Scientist: The site on this DUF2057 domain-containing protein from Ferrimonas mixes exposed aromatic and aliphatic side chains with polar loops. How can a nanobody cover the greasy parts while satisfying the polar groups beside them?

The target sequence is: MKTLFSAMIIATSAFSASAATLSLPSSVWATSLNGEPVSPFASELPIGNGTQVVELRYSELLQLNPEDHEMVTSAPLYLSFNEDGSEQYQLLLPDLEDEQAVRQFAAKPRFTLRSEHGTLTSSQLGLSDMLVAFARMQAQHH

The starting nanobody is: QVQLQESGGGLVQPGGSLRLSCAASGTIYSLLFMGWYRQAPGKERELVASIGPKGKTKYAESVEGRFTISRDNVKNTLYLQMNSLKPEDTAMYYCRDFLYKSWGQGTQVTVSS

Backbone model:
């Protein structure tokens, strides 16, 4: 009786991680990337393959008078995009020229996302809109 | 909840130096947007220096070049290095967390010959 042993060779591929990054403006800070906590002090975030989801907040210090200042901080914003093979991405603010513009922007932030190939399409949702969008996706795919 | 406690004040001669500390307790966001204020007798409280998450700093004109704001995120501590002190710098100095809108109790700096 001859026993045949099949040796299964599991080839493990070492993937070199891409060094792609998303640069944040000084008034923008992140709290999570793809569901994982990140340092809010980070100026750049590592961008992986496929769809990226970043939880962002906008904050600006306004001078009300020489003695008084107010921090204006947005609610969390969920920025979602598909990476396009670029190594460098930038999040950009519009020109915010006065206090009213800053307050209006903080109430409903909208950023421009750029890659090496120009302006990149993104979804930018607040928490409640993000939860609604997720619930609709679950109902469609269940 | 953020709690702030200043220390490092004292009496110093003109031209001297002091380093103020502000120990913060609370969430990991307790040092994101911080400032130092001061209030001299009979005057309004004024912003002296501020620092944001990316390390961008701002200074009052009266202290620029002499004072340096910094933080240590490991020790959860904000600093104000004050060099070339003048009698006009005599005040109670307060630490502020702008995100949580919290104040410290203050530390007295007195610059006197």
């Amino acid at each position: 009786m001859k026993t045949l042993f099949s040796a299964m060779i599991i080839a493990t591929s070492a993937f070199s991680a891409s060094a792609a990054t998303l640069s944040l403006p000084s008034s923008v800070w992140a709290t999570s990337l793809n569901g994982e906590p990140v340092s809010p002090f980070a100026s750049e975030l590592p961008i992986g393959n496929g769809t990226q989801v970043v939880e962002l907040r906008y904050s600006e210090l306004l001078q009300l008078n020489p003695e008084d200042h107010e921090m204006v901080t947005s609610a969390p914003l969920y920025l979602s995009f598909n990476e396009d093979g670029s190594e460098q991405y930038q999040l950009l603010l519009p020109d915010l020229e006065d206090e009213q513009a800053v307050r209006q922007f903080a109430a409903k932030p909208r950023f421009t996302l750029r890659s090496e190939h120009g302006t990149l399409t993104s979804s930018q949702l607040g928490l409640s809109d993000m939860l609604v969008a997720f619930a609709r996706m679950q109902a469609q795919h269940h | 909840q953020v709690q702030l406690q200043e220390s490092g004040g004292g009496l110093v001669q003109p031209g001297g130096s002091l380093r103020l500390s502000c120990a913060a307790s609370g969430t990991i966001y307790s040092l994101l947007f911080m400032g130092w204020y001061r209030q001299a007798p009979g005057k309004e409280r004024e912003l002296v220096a501020s620092i944001g998450p990316k390390g961008k700093t701002k200074y009052a004109e009266s202290v620029e070049g002499r004072f340096t704001i910094s933080r240590d995120n490991v020790k959860n501590t904000l600093y104000l290095q004050m060099n070339s002190l003048k009698p006009e710098d005599t005040a109670m100095y307060y630490c502020r967390d702008f995100l949580y809108k919290s104040w410290g109790q203050g530390t007295q700096v007195t610059v006197s010959s």

Colleague: All structures and binding outcomes here are computed predictions, not measurements. Numbering runs sequentially along each chain, without an antibody scheme. Each variant is compared with the template, meaning the best design so far.

Scientist: What about P to V at position 53, in CDR2? The proline only grazes target P40 and F41.

Colleague: That is expected to enhance affinity, so V53 enters the template. Valine sits against both residues and reaches target W29, while framework Y37 adds contact with target H69. A branched hydrocarbon probably fills this nonpolar patch better.

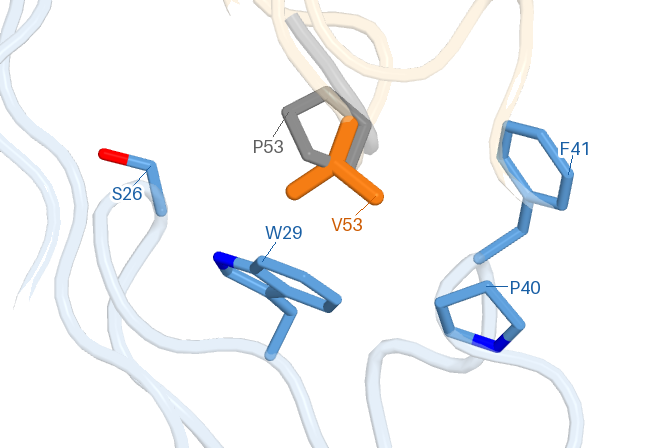
P to V at position 53 near target S26, W29, P40 and F41, with the old side chain gray, the new one orange and the target blue. Here and below, any dashes link polar atoms that lie close in one sampled model; some don't hold up in repeat predictions, and the text doesn't count them.

Scientist: In CDR1, L32 rests on target W29, P40 and F41. What does L to M at position 32 do?

Colleague: It ranks about level, and the template keeps leucine. Methionine touches the same residues, suggesting that either hydrophobic shape suits the spot.

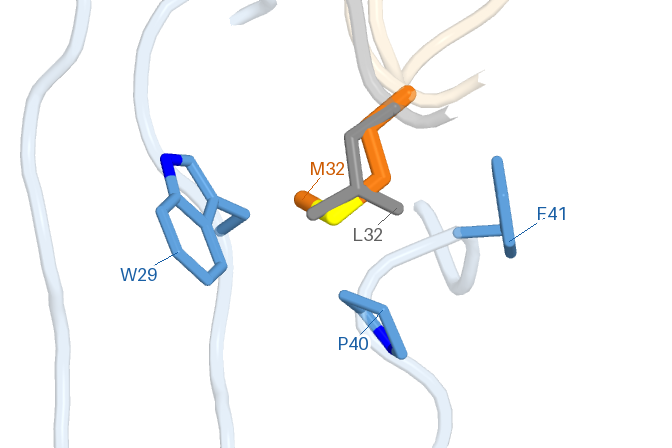
L to M at position 32, with target W29, P40 and F41.

Scientist: Its neighbor F33 lies against target W29, S59 and M71. Suppose we take F to N at position 33?

Colleague: The variant scores far below the template, and no reliable binding arrangement emerges. There are no new contacts to interpret, but a small polar amide is probably a poor substitute for a ring between tryptophan and methionine.

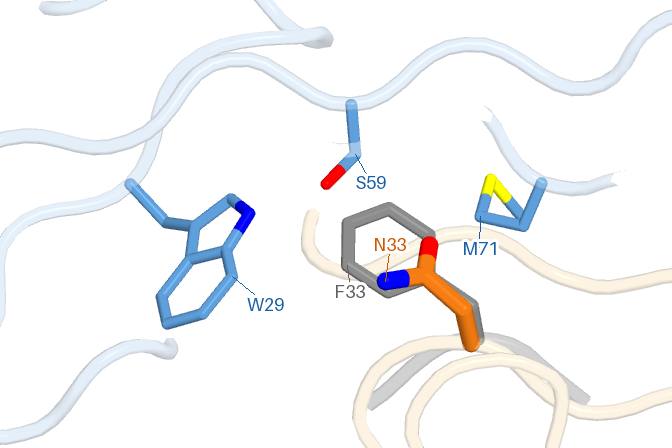
F to N at position 33, with target W29, S59 and M71.

Scientist: And Y to R at position 29? This CDR1 tyrosine currently touches target P40.

Colleague: The modelled interaction gets much weaker. Arginine finds no lasting partner, and binder Y37 loses its packing against target H69. A flat ring can lie on proline, which a flexible charged chain seems less able to do.

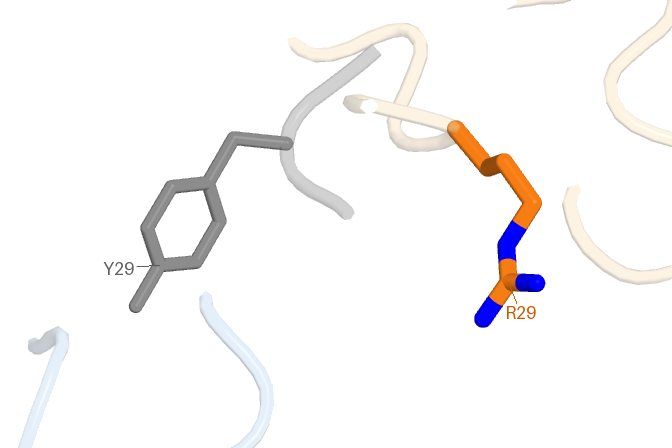
Y to R at position 29, with the old binder overlaid on the new pose and no target residue near enough to draw.

Scientist: Consider F to L at position 33, V to Y at position 53 and L to I at position 99 together. F33 meets target W29, S59 and M71, V53 meets target W29, P40 and F41, and L99 in CDR3 meets target W29 and T73.

Colleague: That ranks far lower, with no dependable placement of the nanobody. All three original residues touch target W29, so the fit around that ring may be disrupted, but no single mutation can be blamed.

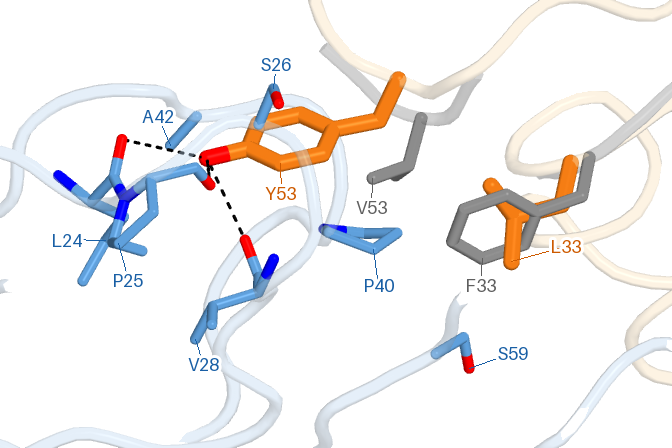
V to Y at position 53 and F to L at position 33, with target residues including P40, A42 and S59.

Scientist: What about L to R at position 32, where leucine covers target W29, P40 and F41?

Colleague: It is expected to reduce affinity sharply, and the complex has no trustworthy geometry. Since methionine is tolerated, the likely trouble is putting a bulky charged group into a nonpolar patch.

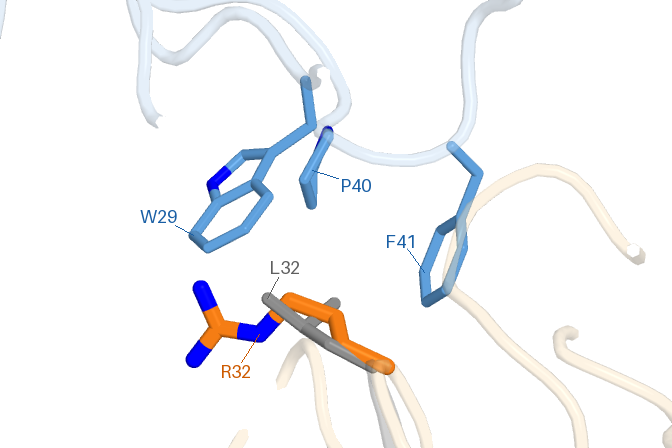
L to R at position 32, with target W29, P40 and F41.

Scientist: Now combine L to M at position 32, G to M at position 52 and K to H at position 54. L32 covers that same patch, and G52 has no regular partner. K54 touches target S26, A42 and S43 and hydrogen bonds to the target's V28 backbone.

Colleague: This scores above the template, and all three are carried forward. M32 retains leucine's contacts, and M52 brushes target L61 and M71. H54 keeps the V28 bond, adds one to the target's F41 backbone, and lies against target S26, W29 and S43, although binder L99 loses target W29. Since M32 alone is neutral, the CDR2 pair is the likelier source, but their shares are unresolved.

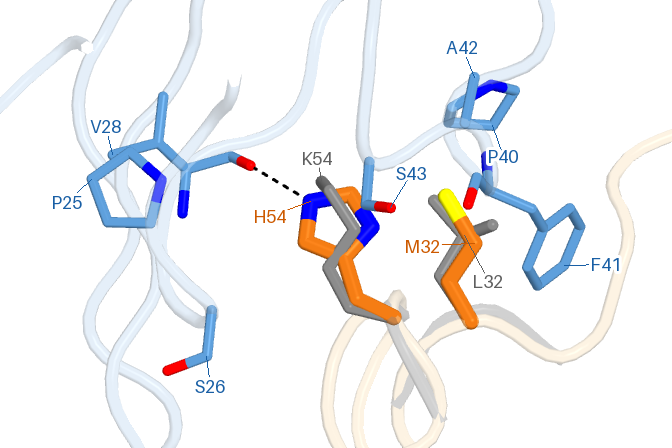
K to H at position 54 and L to M at position 32, with target residues including S26, V28, P40 and F41.

Scientist: K56 in CDR2 just skims target S26. How does K to S at position 56 fare?

Colleague: The ranking is essentially unchanged, so lysine stays. Serine has no steady partner. Framework Y37 gains contacts with target D68 and the H69 backbone, and framework R45 with target E67, without evident benefit. Position 56 seems peripheral.

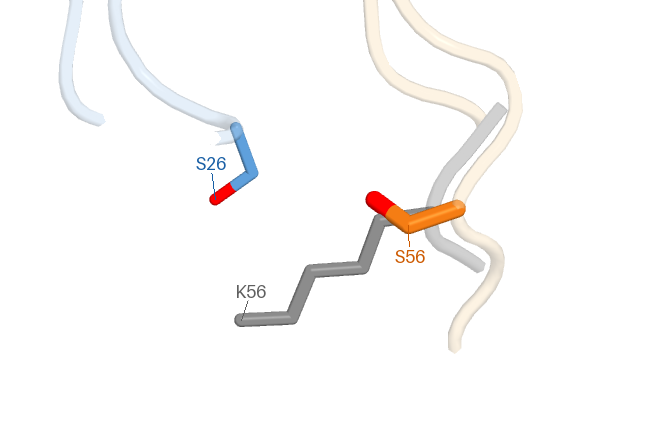
K to S at position 56, with target S26.

Scientist: Take S to D at position 30, F to I at position 98 and L to I at position 99. S30 grazes target F41, F98 in CDR3 covers target L61 and M71, and L99 touches target T73.

Colleague: The modelled interaction becomes far weaker. D30 has no stable contact, I98 keeps only target M71, and I99 merely skims target S59, M71 and T73. Binder R96 gains a hydrogen bond to target H69, and binder E44 no longer sits near the like charge of target E67. Thinner CDR3 packing may outweigh those gains, though the aspartate could also contribute.

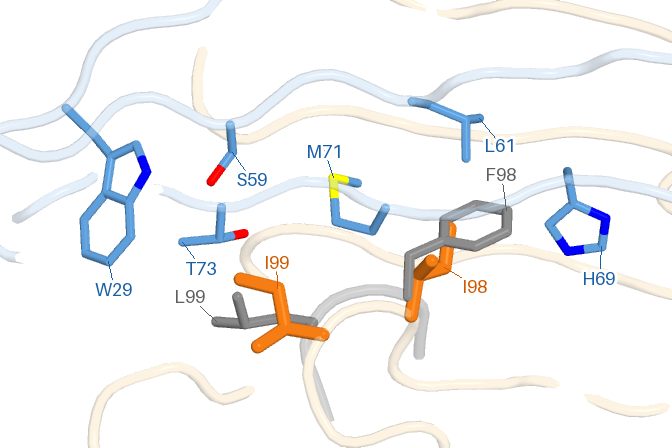
F to I at position 98 and L to I at position 99, with target residues including L61, M71 and T73.

Scientist: What of H to R at position 54? Histidine touches target S26, W29 and S43 and bonds to the target backbone at V28 and F41.

Colleague: It ranks lower. Arginine hydrogen bonds to the target backbone at L24, P25, V28 and A42, and binder M52 settles against target M71, but position 54 loses target W29 and the F41 bond. A compact ring may fit better than a long charged chain, even one with more hydrogen bond partners.

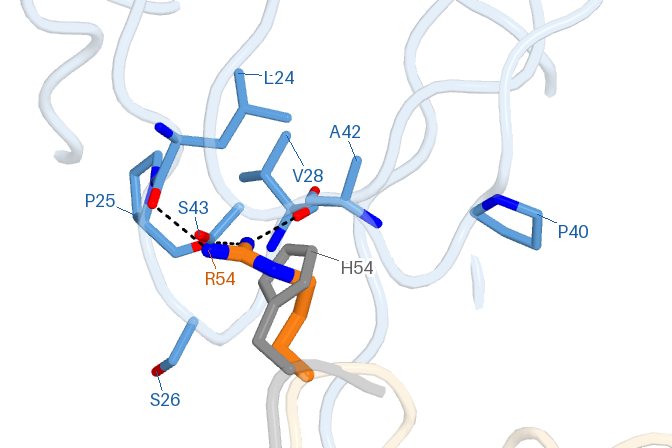
H to R at position 54, with target residues including L24, P25, V28 and A42.

Scientist: Suppose we pair S to D at position 30 with V to R at position 53 and F to R at position 98. The serine skims target F41, the valine meets target W29, P40 and F41, and the phenylalanine covers target L61 and M71.

Colleague: That scores far below the template and yields no credible docked structure. Charges replacing two hydrophobic contacts are a plausible cause, but the three effects cannot be separated.

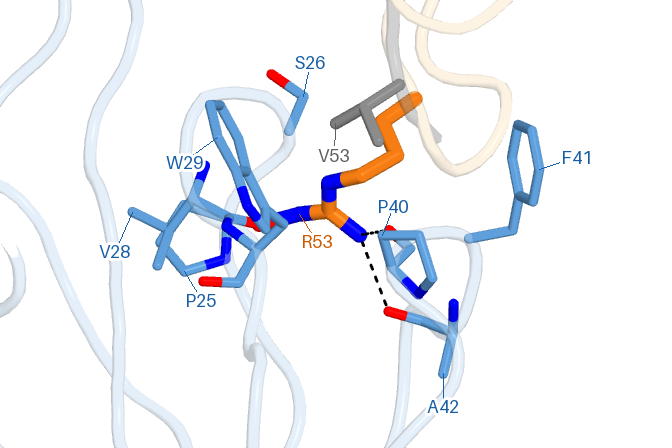
V to R at position 53, with target residues including W29, P40 and F41.

Scientist: Within CDR1, consider I to K at position 28, S to A at position 30 and L to V at position 31. I28 has no consistent contact, while S30 and L31 only brush target F41.

Colleague: The combination is expected to enhance affinity and becomes the template. K28 and A30 make no steady contact, and V31 still only brushes target F41. Elsewhere, binder Y29 gains target F41 and binder L99 regains target W29. The mutated residues' own contacts don't explain the gain, which may reflect a better seated loop.

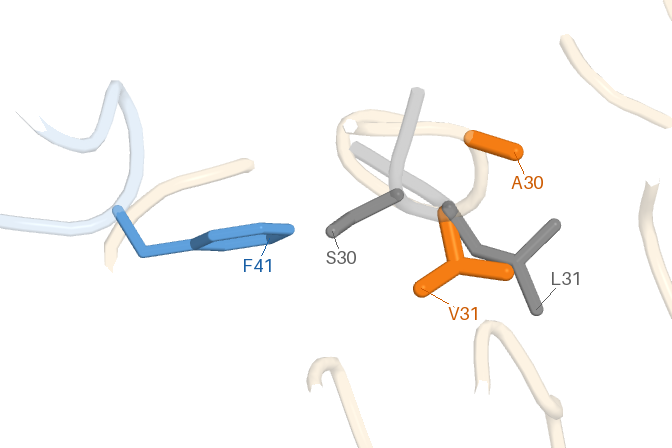
L to V at position 31 and S to A at position 30, with target F41.

Scientist: How about Y to F at position 29, F to L at position 33 and L to V at position 99? Y29 now spans target S39, P40 and F41. F33 meets target W29, S59 and M71, and L99 meets target W29 and T73.

Colleague: The variant ranks much lower, and the nanobody shifts. F29 loses target F41, L33 loses target W29, and V99 loses target T73. Binder M52 gains target M71, but binder Y37 loses its hydrogen bond to target H69, E44 leaves target E67, and H54 leaves target W29. Trimming three side chains together seems to loosen the whole fit.

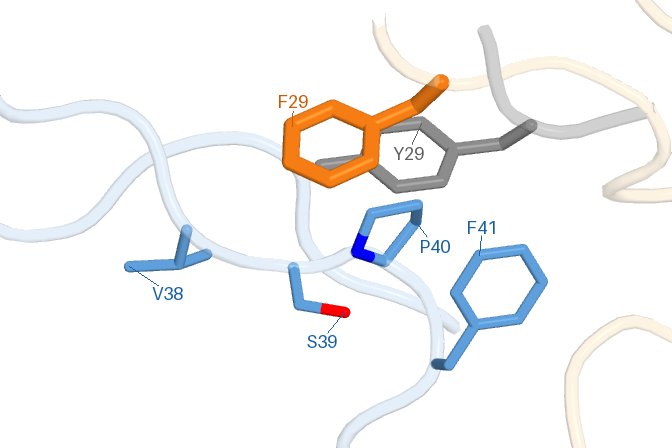
Y to F at position 29, with target V38, S39, P40 and F41.

Scientist: Then take M to L at position 32, H to R at position 54 and L to F at position 99. M32 covers target W29, P40 and F41, H54 touches target S26, W29 and S43 alongside its backbone bonds, and L99 bridges target W29 and T73.

Colleague: The modelled interaction gets weaker. F99 keeps leucine's partners and binder M52 gains target M71, but positions 32 and 54 both lose target W29. R54 again bonds to the target backbone at L24, P25, V28 and A42. Its earlier result makes it a suspect, though it isn't isolated here.

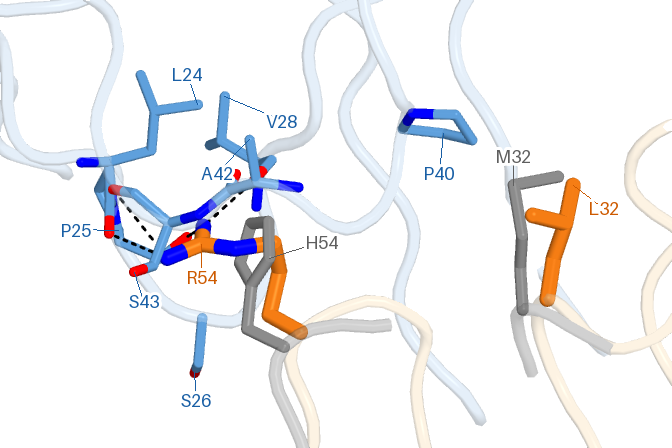
H to R at position 54 and M to L at position 32, with target residues including L24, V28, P40 and A42.

Scientist: What does L to F at position 99 do alone, given leucine's contacts with target W29 and T73?

Colleague: It scores about even with the template, which keeps leucine. Phenylalanine reaches the same partners, so the extra bulk appears tolerated but unrewarded. That points toward the other two mutations in the previous variant.

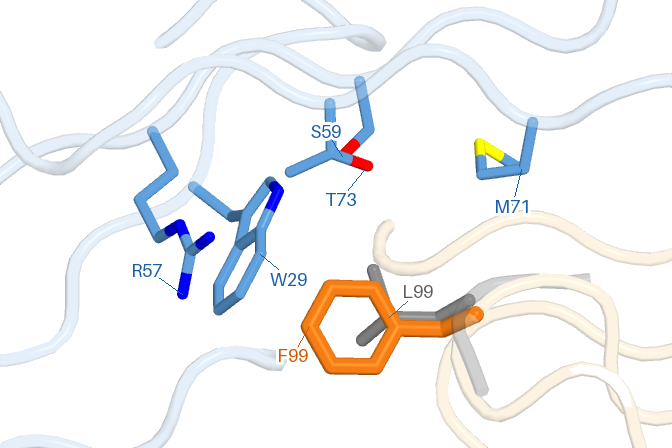
L to F at position 99, with target residues including W29, M71 and T73.

Scientist: And Y to K at position 29, where the ring lies along target S39, P40 and F41?

Colleague: That is expected to reduce affinity. Like arginine, lysine makes no persistent contact, supporting the idea that this loop favors a ring over a flexible cation.

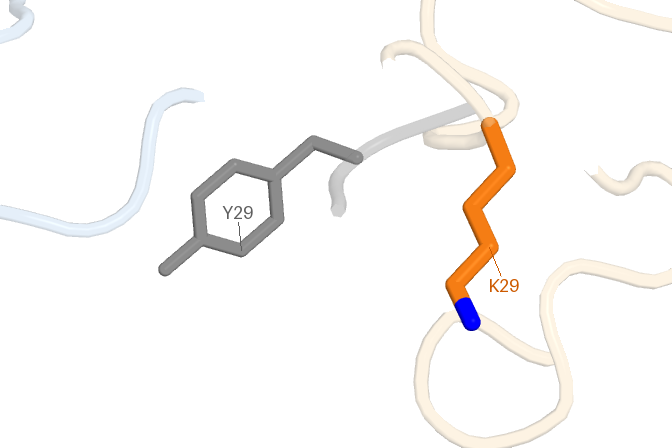
Y to K at position 29, with the old binder overlaid on the new pose and no target residue near enough to draw.

Scientist: In CDR3, consider F to Y at position 98, L to W at position 99 and K to L at position 101. F98 covers target L61 and M71, L99 meets target W29 and T73, and K101 grazes target M71.

Colleague: It ranks far lower. Y98 and W99 keep the old partners, W99 adds target R57, and binder M52 gains target M71, while L101 has no steady contact. These contacts don't account for so large a drop.

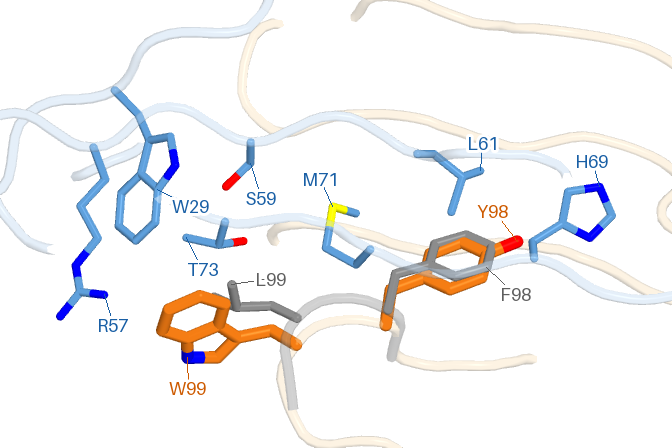
L to W at position 99 and F to Y at position 98, with target residues including W29, R57, L61 and M71.

Scientist: Which design comes out best overall?

Colleague: The template carrying K28, A30, V31, M32, M52, V53 and H54. It ranks far above the start, with a confidently predicted interface.

Its sequence is: QVQLQESGGGLVQPGGSLRLSCAASGTKYAVMFMGWYRQAPGKERELVASIMVHGKTKYAESVEGRFTISRDNVKNTLYLQMNSLKPEDTAMYYCRDFLYKSWGQGTQVTVSS

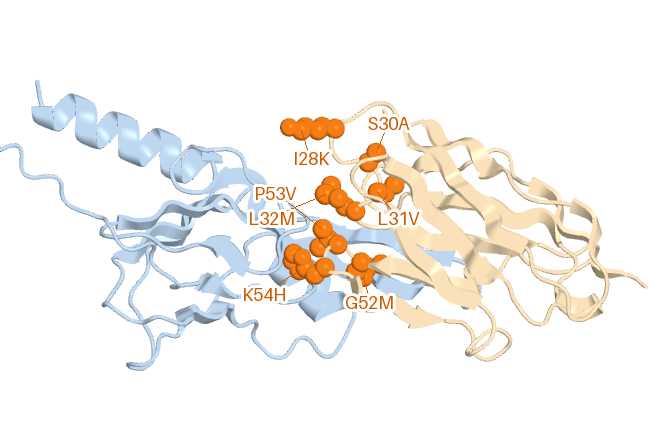
The final complex, with the target pale blue, the binder pale orange and side chains that differ from the start as orange spheres.

Scientist: So what does this target want from a binder?

Colleague: The predictions favor hydrophobic coverage of target W29, P40 and F41, using methionine or leucine at binder position 32 and valine at 53, with tyrosine at 29 along the loop. They favor phenylalanine at 33 between target W29 and M71, and leucine or phenylalanine at 99. F98 covers target L61 and M71, although its replacements appear only in combinations. At the polar edge, histidine at 54 combines ring contact with backbone hydrogen bonds. The framework supports this, with Y37 and L47 at target H69, E44 at target E67, and R71 and N73 at target F41.

The predictions disfavor positive charge at 29 and 32, asparagine at 33 and arginine at 54. Combinations that shrink or charge several hydrophobic contacts also fare poorly, and extra contacts alone don't ensure a higher rank.